Side-chain preferences of a nanobody designed against dynein axonemal light chain 1

A tryptophan on a β-strand was the only aromatic residue in the site studied on dynein axonemal light chain 1. The site also included several glutamates and a group of aliphatic side chains.

Target sequence: MQEAVGDTLEELWISYNFIEKLKGIQCMKNLKVLYMSNNLVKDWGEFVRLADLPCLADLVFVGNPLEEKHSAEGTWMDEACKRLPNLKKLDGKGEENTD

Starting nanobody: EVQLVESGGGLVQAGGSLRLFCAASGFTVNDYLIAWLRQAPGKRREWVADIFFFGITHYADSVKDRFTISRDNAKNTVSLQMNSLKPEDTAIYFCARTPPKRIEVGRHPVERYPYWGQGTQVTVSS

Computed backbone of the complex, before any changes:
């Protein structure tokens, strides 16, 4: 018997695409791992939609315009972790949200 | 249970058009990567096109600009519009779905699709 639950998705690898908007991502309520490097997300308004994912723990986001801008300013990790306080890993770096 | 049922196949003249449908039950098509694959007589199954959330679509070079994959979330179906059909497009066409826990977009090997329909025959006459 095959698994019949679409909400069982735990890992999604979608790096190197042209994603600009994250509307609808909240439907993936069991998603734990999201690798979406080198997409086209450019503003915090879209990024914060990832906070609607109750199980998200491991995110790769490097190479999106939003990340590149704030990394150039030295602020990416801090600003991302403030918005996603339950995240355990960002861009390959194990983080605790101590702030 | 996961089920995929293809329809819309048939006989069509070269240069003509045909639209295939993949009806899904037991899961929501929007939550998975859904692919069309085909198997011509005496050949291995080959990937044709896929569609995923966020507007992500991909096409094999042999069908690019002639085939269009789309999704109807209200009907829980995926369709394949096939234009400018050629005799080499003659095949059984299958729709397929990725595993439940992990989806890898941009990888197209046939073995990545554990769930398949029974297929629908497309025959393009010259």
């Amino acid at each position: 018997m095959q698994e019949a639950v679409g909400d069982t998705l735990e890992e999604l690898w979608i790096s190197y695409n042209f994603i600009e908007k994250l509307k609808g991502i909240q439907c993936m309520k069991n998603l734990k791992v999201l690798y979406m490097s080198n997409n086209l997300v450019k503003d915090w308004g879209e990024f914060v939609r990832l906070a609607d994912l109750p199980c998200l723990a491991d995110l790769v986001f490097v190479g999106n315009p939003l990340e590149e801008k704030h990394s150039a300013e030295g602020t990416w990790m801090d600003e991302a972790c403030k918005r996603l306080p339950n995240l355990k890993k960002l861009d390959g770096k194990g983080e605790e949200n101590t702030d | 249970e996961v089920q995929l049922v293809e329809s819309g196949g048939g006989l069509v003249q070269a240069g003509g058009s045909l639209r295939l449908f993949c009806a899904a039950s037991g899961f929501t098509v929007n939550d998975y990567l859904i692919a069309w694959l085909r198997q011509a007589p005496g050949k291995r199954r080959e990937w044709v096109a896929d569609i995923f959330f966020f507007g992500i679509t991909h096409y094999a070079d042999s069908v690019k600009d002639r085939f269009t994959i789309s999704r109807d979330n209200a009907k829980n179906t995926v369709s394949l519009q096939m234009n400018s059909l050629k005799p080499e497009d003659t095949a059984i066409y299958f729709c397929a779905r990725t595993p439940p826990k992990r989806i890898e977009v941009g990888r197209h090997p046939v073995e990545r699709y554990p769930y398949w329909g029974q297929g629908t025959q497309v025959t393009v006459s010259s």

Residues were numbered sequentially along each chain, without an antibody numbering scheme. In the starting design, CDR3 paired its backbone with the target from Glu10 to Trp13, while Phe52, Phe54 and Ile56 of CDR2 covered a hydrophobic patch around target Ile14 and Ile19. Each trial applied mutations to the best nanobody so far, the running best. All structures and binding effects came from computation, and none was measured.

Trial 1. Y32L replaced a CDR1 tyrosine that grazed target Thr8, and R102S replaced a CDR3 arginine that lay against target Trp13 and formed a salt bridge with Glu11. Predicted affinity was lower, and the starting design was retained. The variant could not be placed reliably on the target, so loss of the salt bridge was only a possible cause.

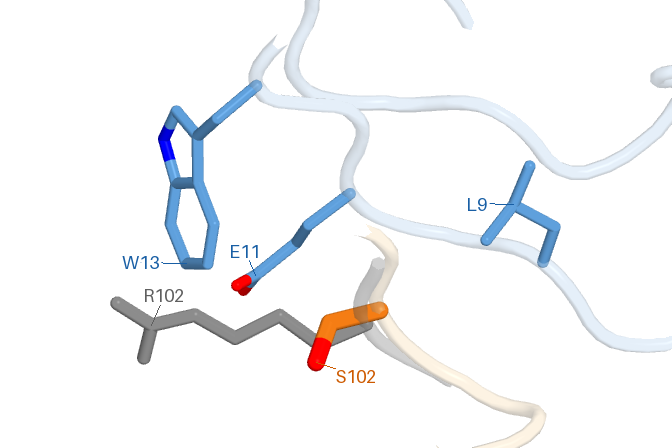
R102S beside target Leu9, Glu11 and Trp13, with the old side chain in gray, the new one in orange and target residues in blue. Here and below, any dashes link polar atoms that lie close in one sampled model; some don't hold up in repeat predictions, and the text doesn't count them.

Trial 2. R102K exchanged the same arginine, beside target Glu11 and Trp13, for lysine, while T57I in CDR2 and P109T in CDR3 altered residues with no stable target contact. Computed binding went up, making this the running best. Binder Lys102 kept the arginine's contacts, the other new residues stayed off the target, and binder Ile56 gained contact with target Ile14. That packing may have helped, but no single mutation could be credited.

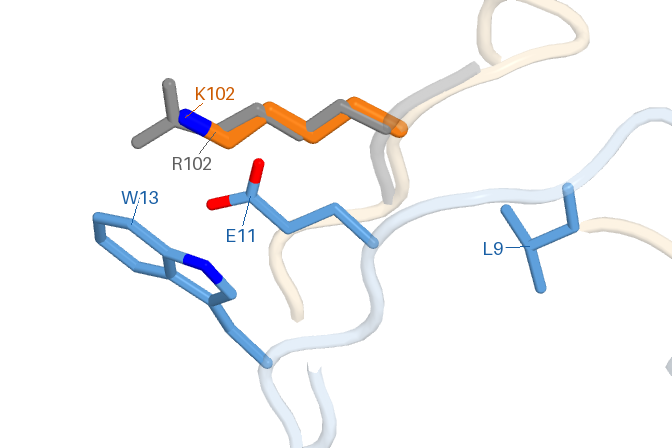
R102K with target Leu9, Glu11 and Trp13.

Trial 3. H58N changed a CDR2 histidine that hydrogen-bonded to target Asn17, and R112Q changed a CDR3 arginine outside the interface. The variant was a better predicted binder, and both mutations were carried forward. Neither new residue engaged the target consistently. The hydrogen bond was apparently dispensable, but the contacts did not explain the gain.

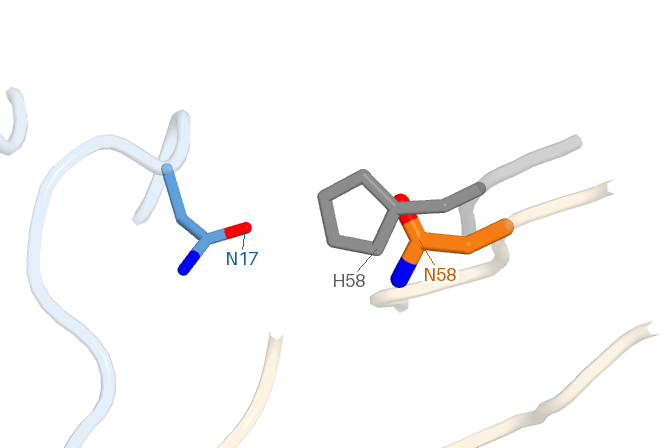
H58N shown with target Asn17.

Trial 4. I56S replaced a CDR2 isoleucine resting on target Asn17 and Ile19, and I103L replaced a CDR3 isoleucine set against target Leu9 and Leu12. Predicted binding was much weaker, and the pair was discarded. Binder Leu103 preserved the packing and backbone pairing, whereas Ser56 only brushed target Asn17. Binder Phe53 moved from target Gly24 to Val5 and Met28. A small polar serine probably covered the hydrophobic patch poorly, although leucine's different branching may also have mattered.

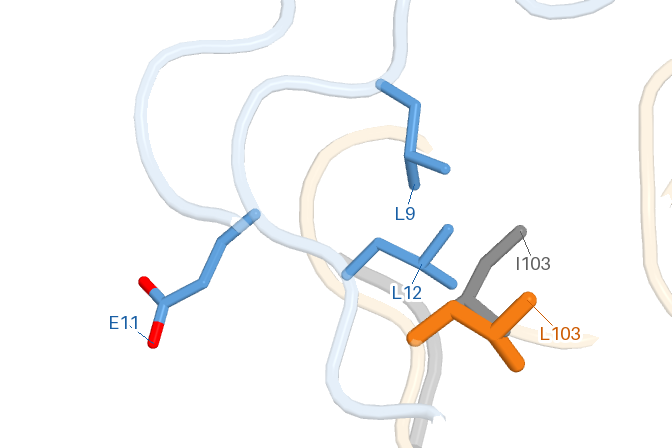
I103L among target Leu9, Glu11 and Leu12.

Trial 5. K101Q and K102L neutralized adjacent CDR3 lysines, which formed salt bridges with target Glu10 and Glu11, respectively. Together they were expected to reduce affinity and were not kept. Binder Gln101 retained only backbone hydrogen bonds, and Leu102 still lay against target Glu11 and Trp13 but could not pair with a charge. This suggested that the acidic stretch favored positive partners.

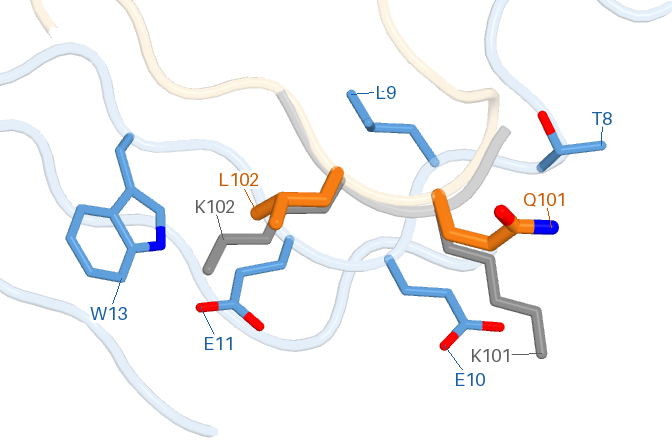
K101Q and K102L alongside target Glu10, Glu11 and Trp13.

Trial 6. Y32W enlarged the CDR1 residue that lightly touched target Thr8, and F53I removed a CDR2 ring lying on target Lys23 and Gly24. Predicted affinity was higher, and the variant became the running best. Binder Trp32 lay along target Glu3, Ala4 and Val5 and hydrogen-bonded to the Glu3 backbone. Binder Gly26 also paired with that backbone, and Pro100 gained packing against target Thr8. Since Ile53 merely skimmed target Met28, the new hold on the target's N-terminal segment seemed the likelier source of the gain.

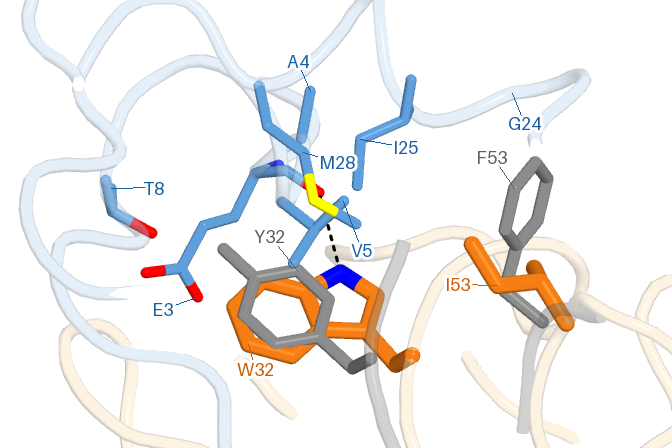
Y32W and F53I with target Glu3, Ala4, Val5, Gly24 and Met28.

Trial 7. G26W and W32L changed the CDR1 glycine and tryptophan that hydrogen-bonded to the backbone of target Glu3. Computed binding went down sharply, leaving the running best unchanged. Binder Trp26 found no lasting contact, and Leu32 met target Met28 instead of the N-terminal segment. Leucine lacks the indole's broad face and hydrogen-bond donor, and bulk at position 26 may have disturbed the backbone pairing.

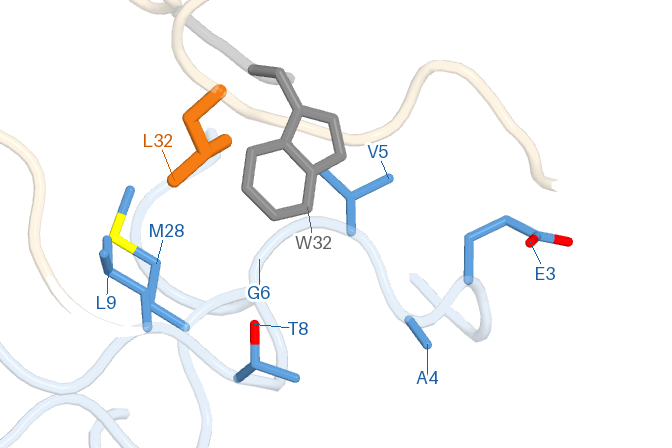
W32L with target Glu3, Ala4, Val5 and Met28.

Trial 8. In CDR3, R97F replaced an arginine salt-bridged to target Glu3, and K102R restored arginine where lysine met target Glu11 and Trp13. This much poorer predicted binder was set aside. Binder Arg102 kept the lysine's contacts and Phe97 reached target Val5, but binder positions 26, 32 and 97 all lost target Glu3. The Arg97 salt bridge had probably held that glutamate within reach of CDR1.

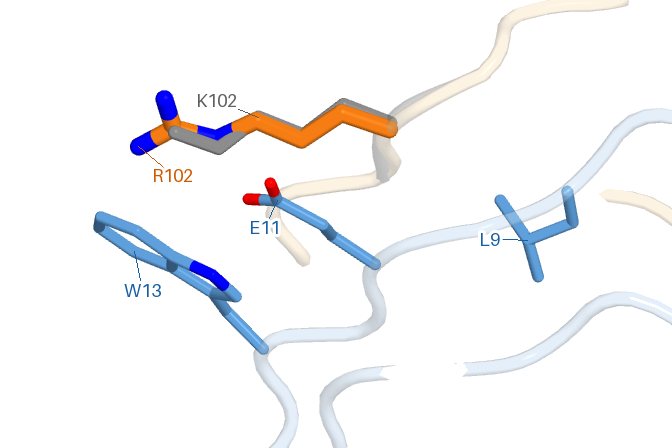
K102R next to target Leu9, Glu11 and Trp13.

Trial 9. K102D reversed the CDR3 charge facing target Glu11, and I103V shortened the side chain against target Leu9 and Leu12. Predicted affinity was far lower, and neither mutation was retained. Binder Val103 kept the same partners, while Asp102 touched only target Trp13. Repulsion from target Glu11 was a plausible cause, perhaps compounded by valine's smaller volume. A new backbone bond from binder Thr28 to target Glu3 did not compensate.

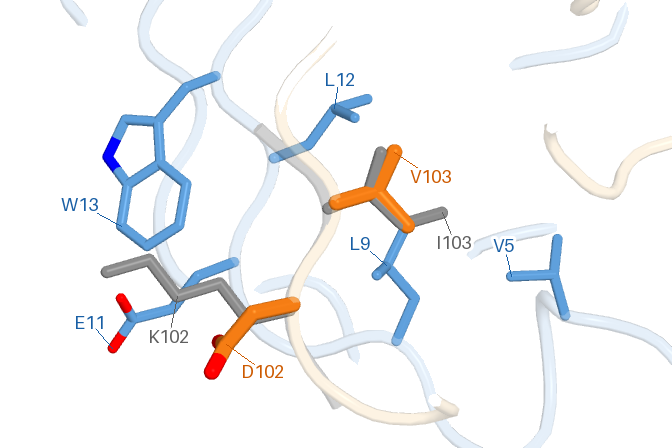
I103V and K102D with target Leu9, Glu11, Leu12 and Trp13.

Trial 10. I53F returned phenylalanine to the CDR2 position that skimmed target Met28, and P99G replaced a CDR3 proline with no persistent target contact. Predicted binding was stronger, and both mutations entered the running best. Binder Phe53 again rested on target Gly24, Gly99 remained off the target, and binder Ile56 lost target Ile19. A flat ring may have fitted well over the target glycine, or greater flexibility may have let CDR3 settle. The trial could not separate these effects.

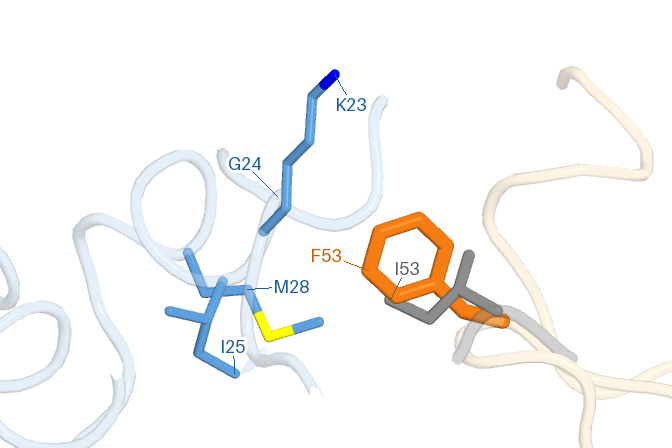
I53F near target Lys23, Gly24, Ile25 and Met28.

Trial 11. F54I replaced the CDR2 ring nestled among target Ile14, Ile19, Leu22 and Ile25, and V105L enlarged a CDR3 valine that touched target Ile14 and paired with the Trp13 backbone. The combination was expected to reduce affinity greatly and was dropped. Binder Leu105 kept the valine's contacts, but Ile54 reached only target Ile19. Binder Phe52 also lost target Ile14, and binder Lys102 lost its salt bridge. Isoleucine was probably too small to span the patch.

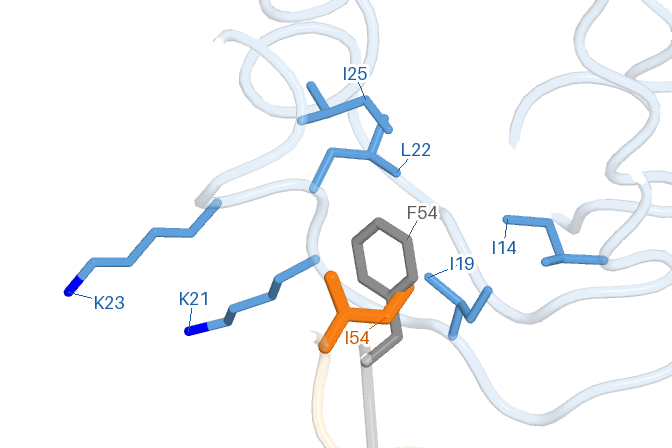
F54I amid target Ile14, Ile19, Leu22 and Ile25.

Trial 12. D31Y altered a CDR1 aspartate that touched target Val5 and hydrogen-bonded to its backbone, while R97H altered the CDR3 arginine paired with target Glu3. Computed binding went down steeply, and the running best stood. Binder Tyr31 contacted target Val5 and Cys27 without the hydrogen bond, and His97 made no stable contact. Binder Gly26 and Trp32 lost target Glu3, and the Lys102 salt bridge disappeared. Histidine, shorter and mostly neutral, seemed unable to take over arginine's anchoring role.

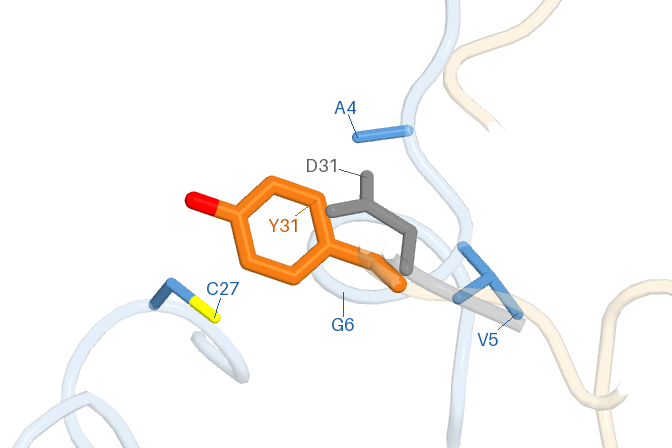
D31Y with target Ala4, Val5, Gly6 and Cys27.

Trial 13. F27S, D31E and W32M were combined in CDR1, where Phe27 grazed target Gln2 and Glu3, Asp31 bonded to target Val5, and Trp32 covered target Glu3 and Val5. The variant was a far poorer predicted binder and was rejected. Binder Ser27 left the target, Glu31 scarcely reached it, and Met32 kept only target Val5. Binder Gly26 and Arg97 also lost their bonds to target Glu3, suggesting a general loosening of the N-terminal segment.

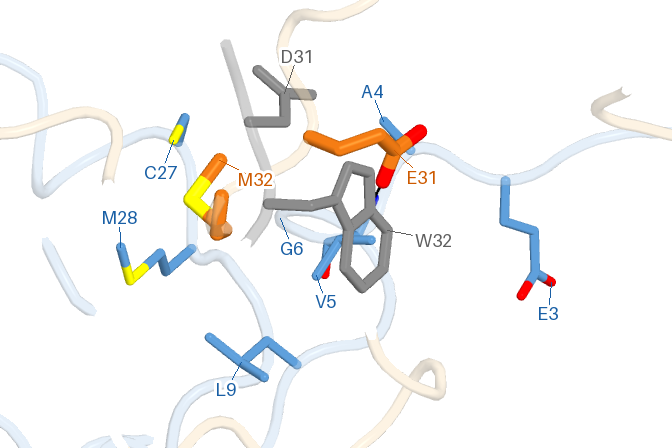
W32M and D31E beside target Glu3, Ala4 and Val5.

Trial 14. W32Y and K102R restored the starting residues at the CDR1 position covering target Glu3 and Val5 and the CDR3 position facing target Glu11 and Trp13. Predicted affinity was essentially unchanged, so the running best was kept. Binder Tyr32 hydrogen-bonded to target Glu3 and the Val5 backbone, while binder Asp31 lost its hydrogen bond. Binder Arg102 kept the salt bridge but left target Trp13. Gains and losses apparently balanced, with tyrosine engaging the target more fully than it had at the start.

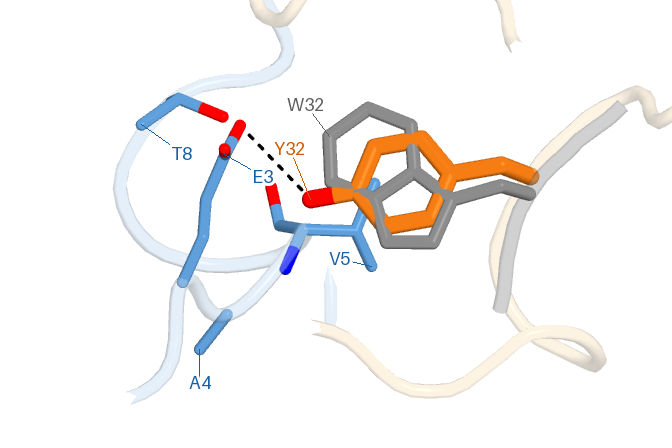
W32Y with target Glu3, Ala4, Val5 and Thr8.

Trial 15. W32R replaced the CDR1 tryptophan over target Glu3 and Val5, and I56L replaced the CDR2 isoleucine against target Ile14 and Asn17. Predicted binding was weaker, and the mutations were not adopted. Binder Arg32 formed a salt bridge with target Glu3 and still touched Val5, while Leu56 traded target Ile14 for Ile19. The binder's Asp31 hydrogen bond and Lys102 salt bridge were lost, which may have outweighed the new charge pair.

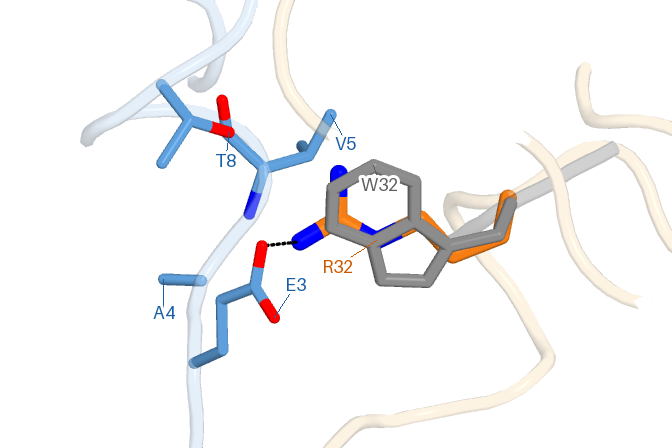
W32R near target Glu3, Ala4, Val5 and Thr8.

Trial 16. F27V shrank the CDR1 residue that brushed target Gln2 and Glu3, and F53Y added a hydroxyl to the CDR2 ring on target Gly24. Computed binding went down, and the variant was discarded. Both new residues made the same contacts as their predecessors, leaving the decline unexplained.

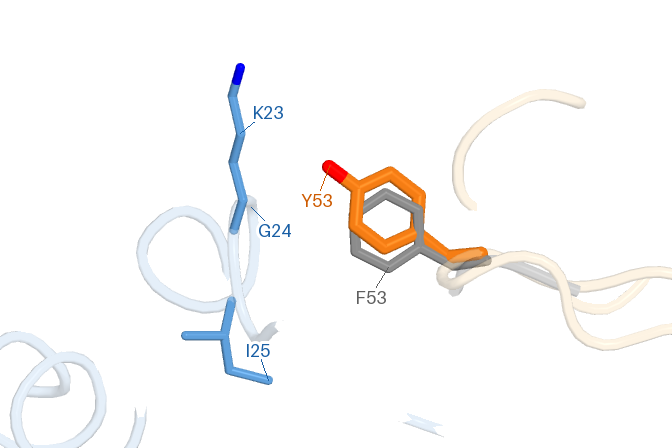
F53Y beside target Lys23, Gly24 and Ile25.

Trial 17. W32I removed the CDR1 indole from target Glu3 and Val5, and I56T put a smaller, polar residue at the CDR2 position touching target Ile14 and Asn17. Predicted affinity was much lower, so neither was carried forward. Binder Ile32 retained only target Val5, and Thr56 only target Asn17. The binder also lost the Asp31 hydrogen bond and Pro100's packing against target Thr8. Reduced coverage by both loops probably contributed.

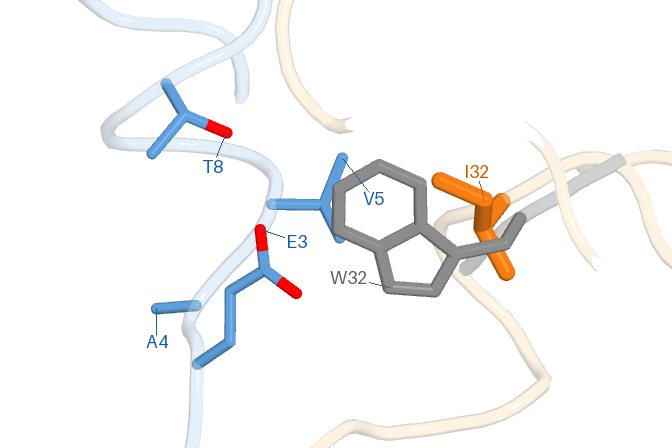
W32I alongside target Glu3, Ala4, Val5 and Thr8.

Trial 18. W32L again replaced the CDR1 tryptophan on target Glu3 and Val5, this time with E104V at a CDR3 glutamate lying against target Trp13. Predicted binding was far weaker, and the running best was retained. Binder Val104 still met target Trp13, but Leu32 kept only target Val5, and binder Asp31 lost its hydrogen bond. The contacts pointed to the missing aromatic ring, without excluding a cost from E104V.

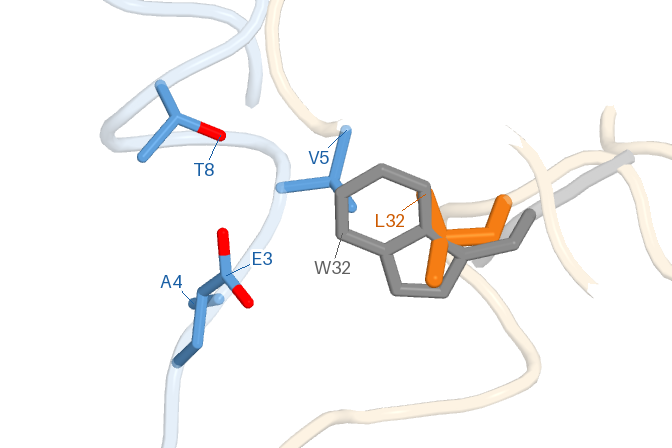
W32L with target Glu3, Ala4, Val5 and Thr8.

The best design overall emerged from trial 10 and differed from the start by Y32W, T57I, H58N, P99G, R102K, P109T and R112Q. Its predicted affinity was far higher than that of the starting nanobody, and its interface was modelled with confidence.

Final nanobody: EVQLVESGGGLVQAGGSLRLFCAASGFTVNDWLIAWLRQAPGKRREWVADIFFFGIINYADSVKDRFTISRDNAKNTVSLQMNSLKPEDTAIYFCARTGPKKIEVGRHTVEQYPYWGQGTQVTVSS

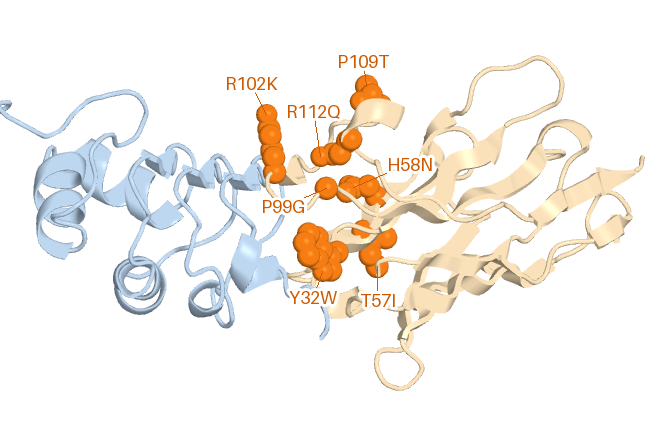
The final complex, with the target in pale blue, the binder in pale orange and side chains differing from the start as orange spheres.

Because mutations always came in combination, preferences at single positions remained inferences. Along the target from Glu10 to Trp13, the predictions favored CDR3 backbone pairing through binder positions 101, 103 and 105, supported by lysine at 101, lysine or arginine at 102, and the aliphatic Ile103 and Val105. Over the hydrophobic patch and neighboring target Gly24, they favored phenylalanines at binder positions 52, 53 and 54, with isoleucine at 56. At target Glu3 and Val5, they favored tryptophan or tyrosine at binder position 32, together with the binder's Gly26, hydrogen-bonding Asp31 and positively charged Arg97. The binder changes to avoid, on these predictions, were a nonaromatic residue at 32, a neutral or acidic residue at 97 or 102, a smaller side chain at 54 and a small polar one at 56.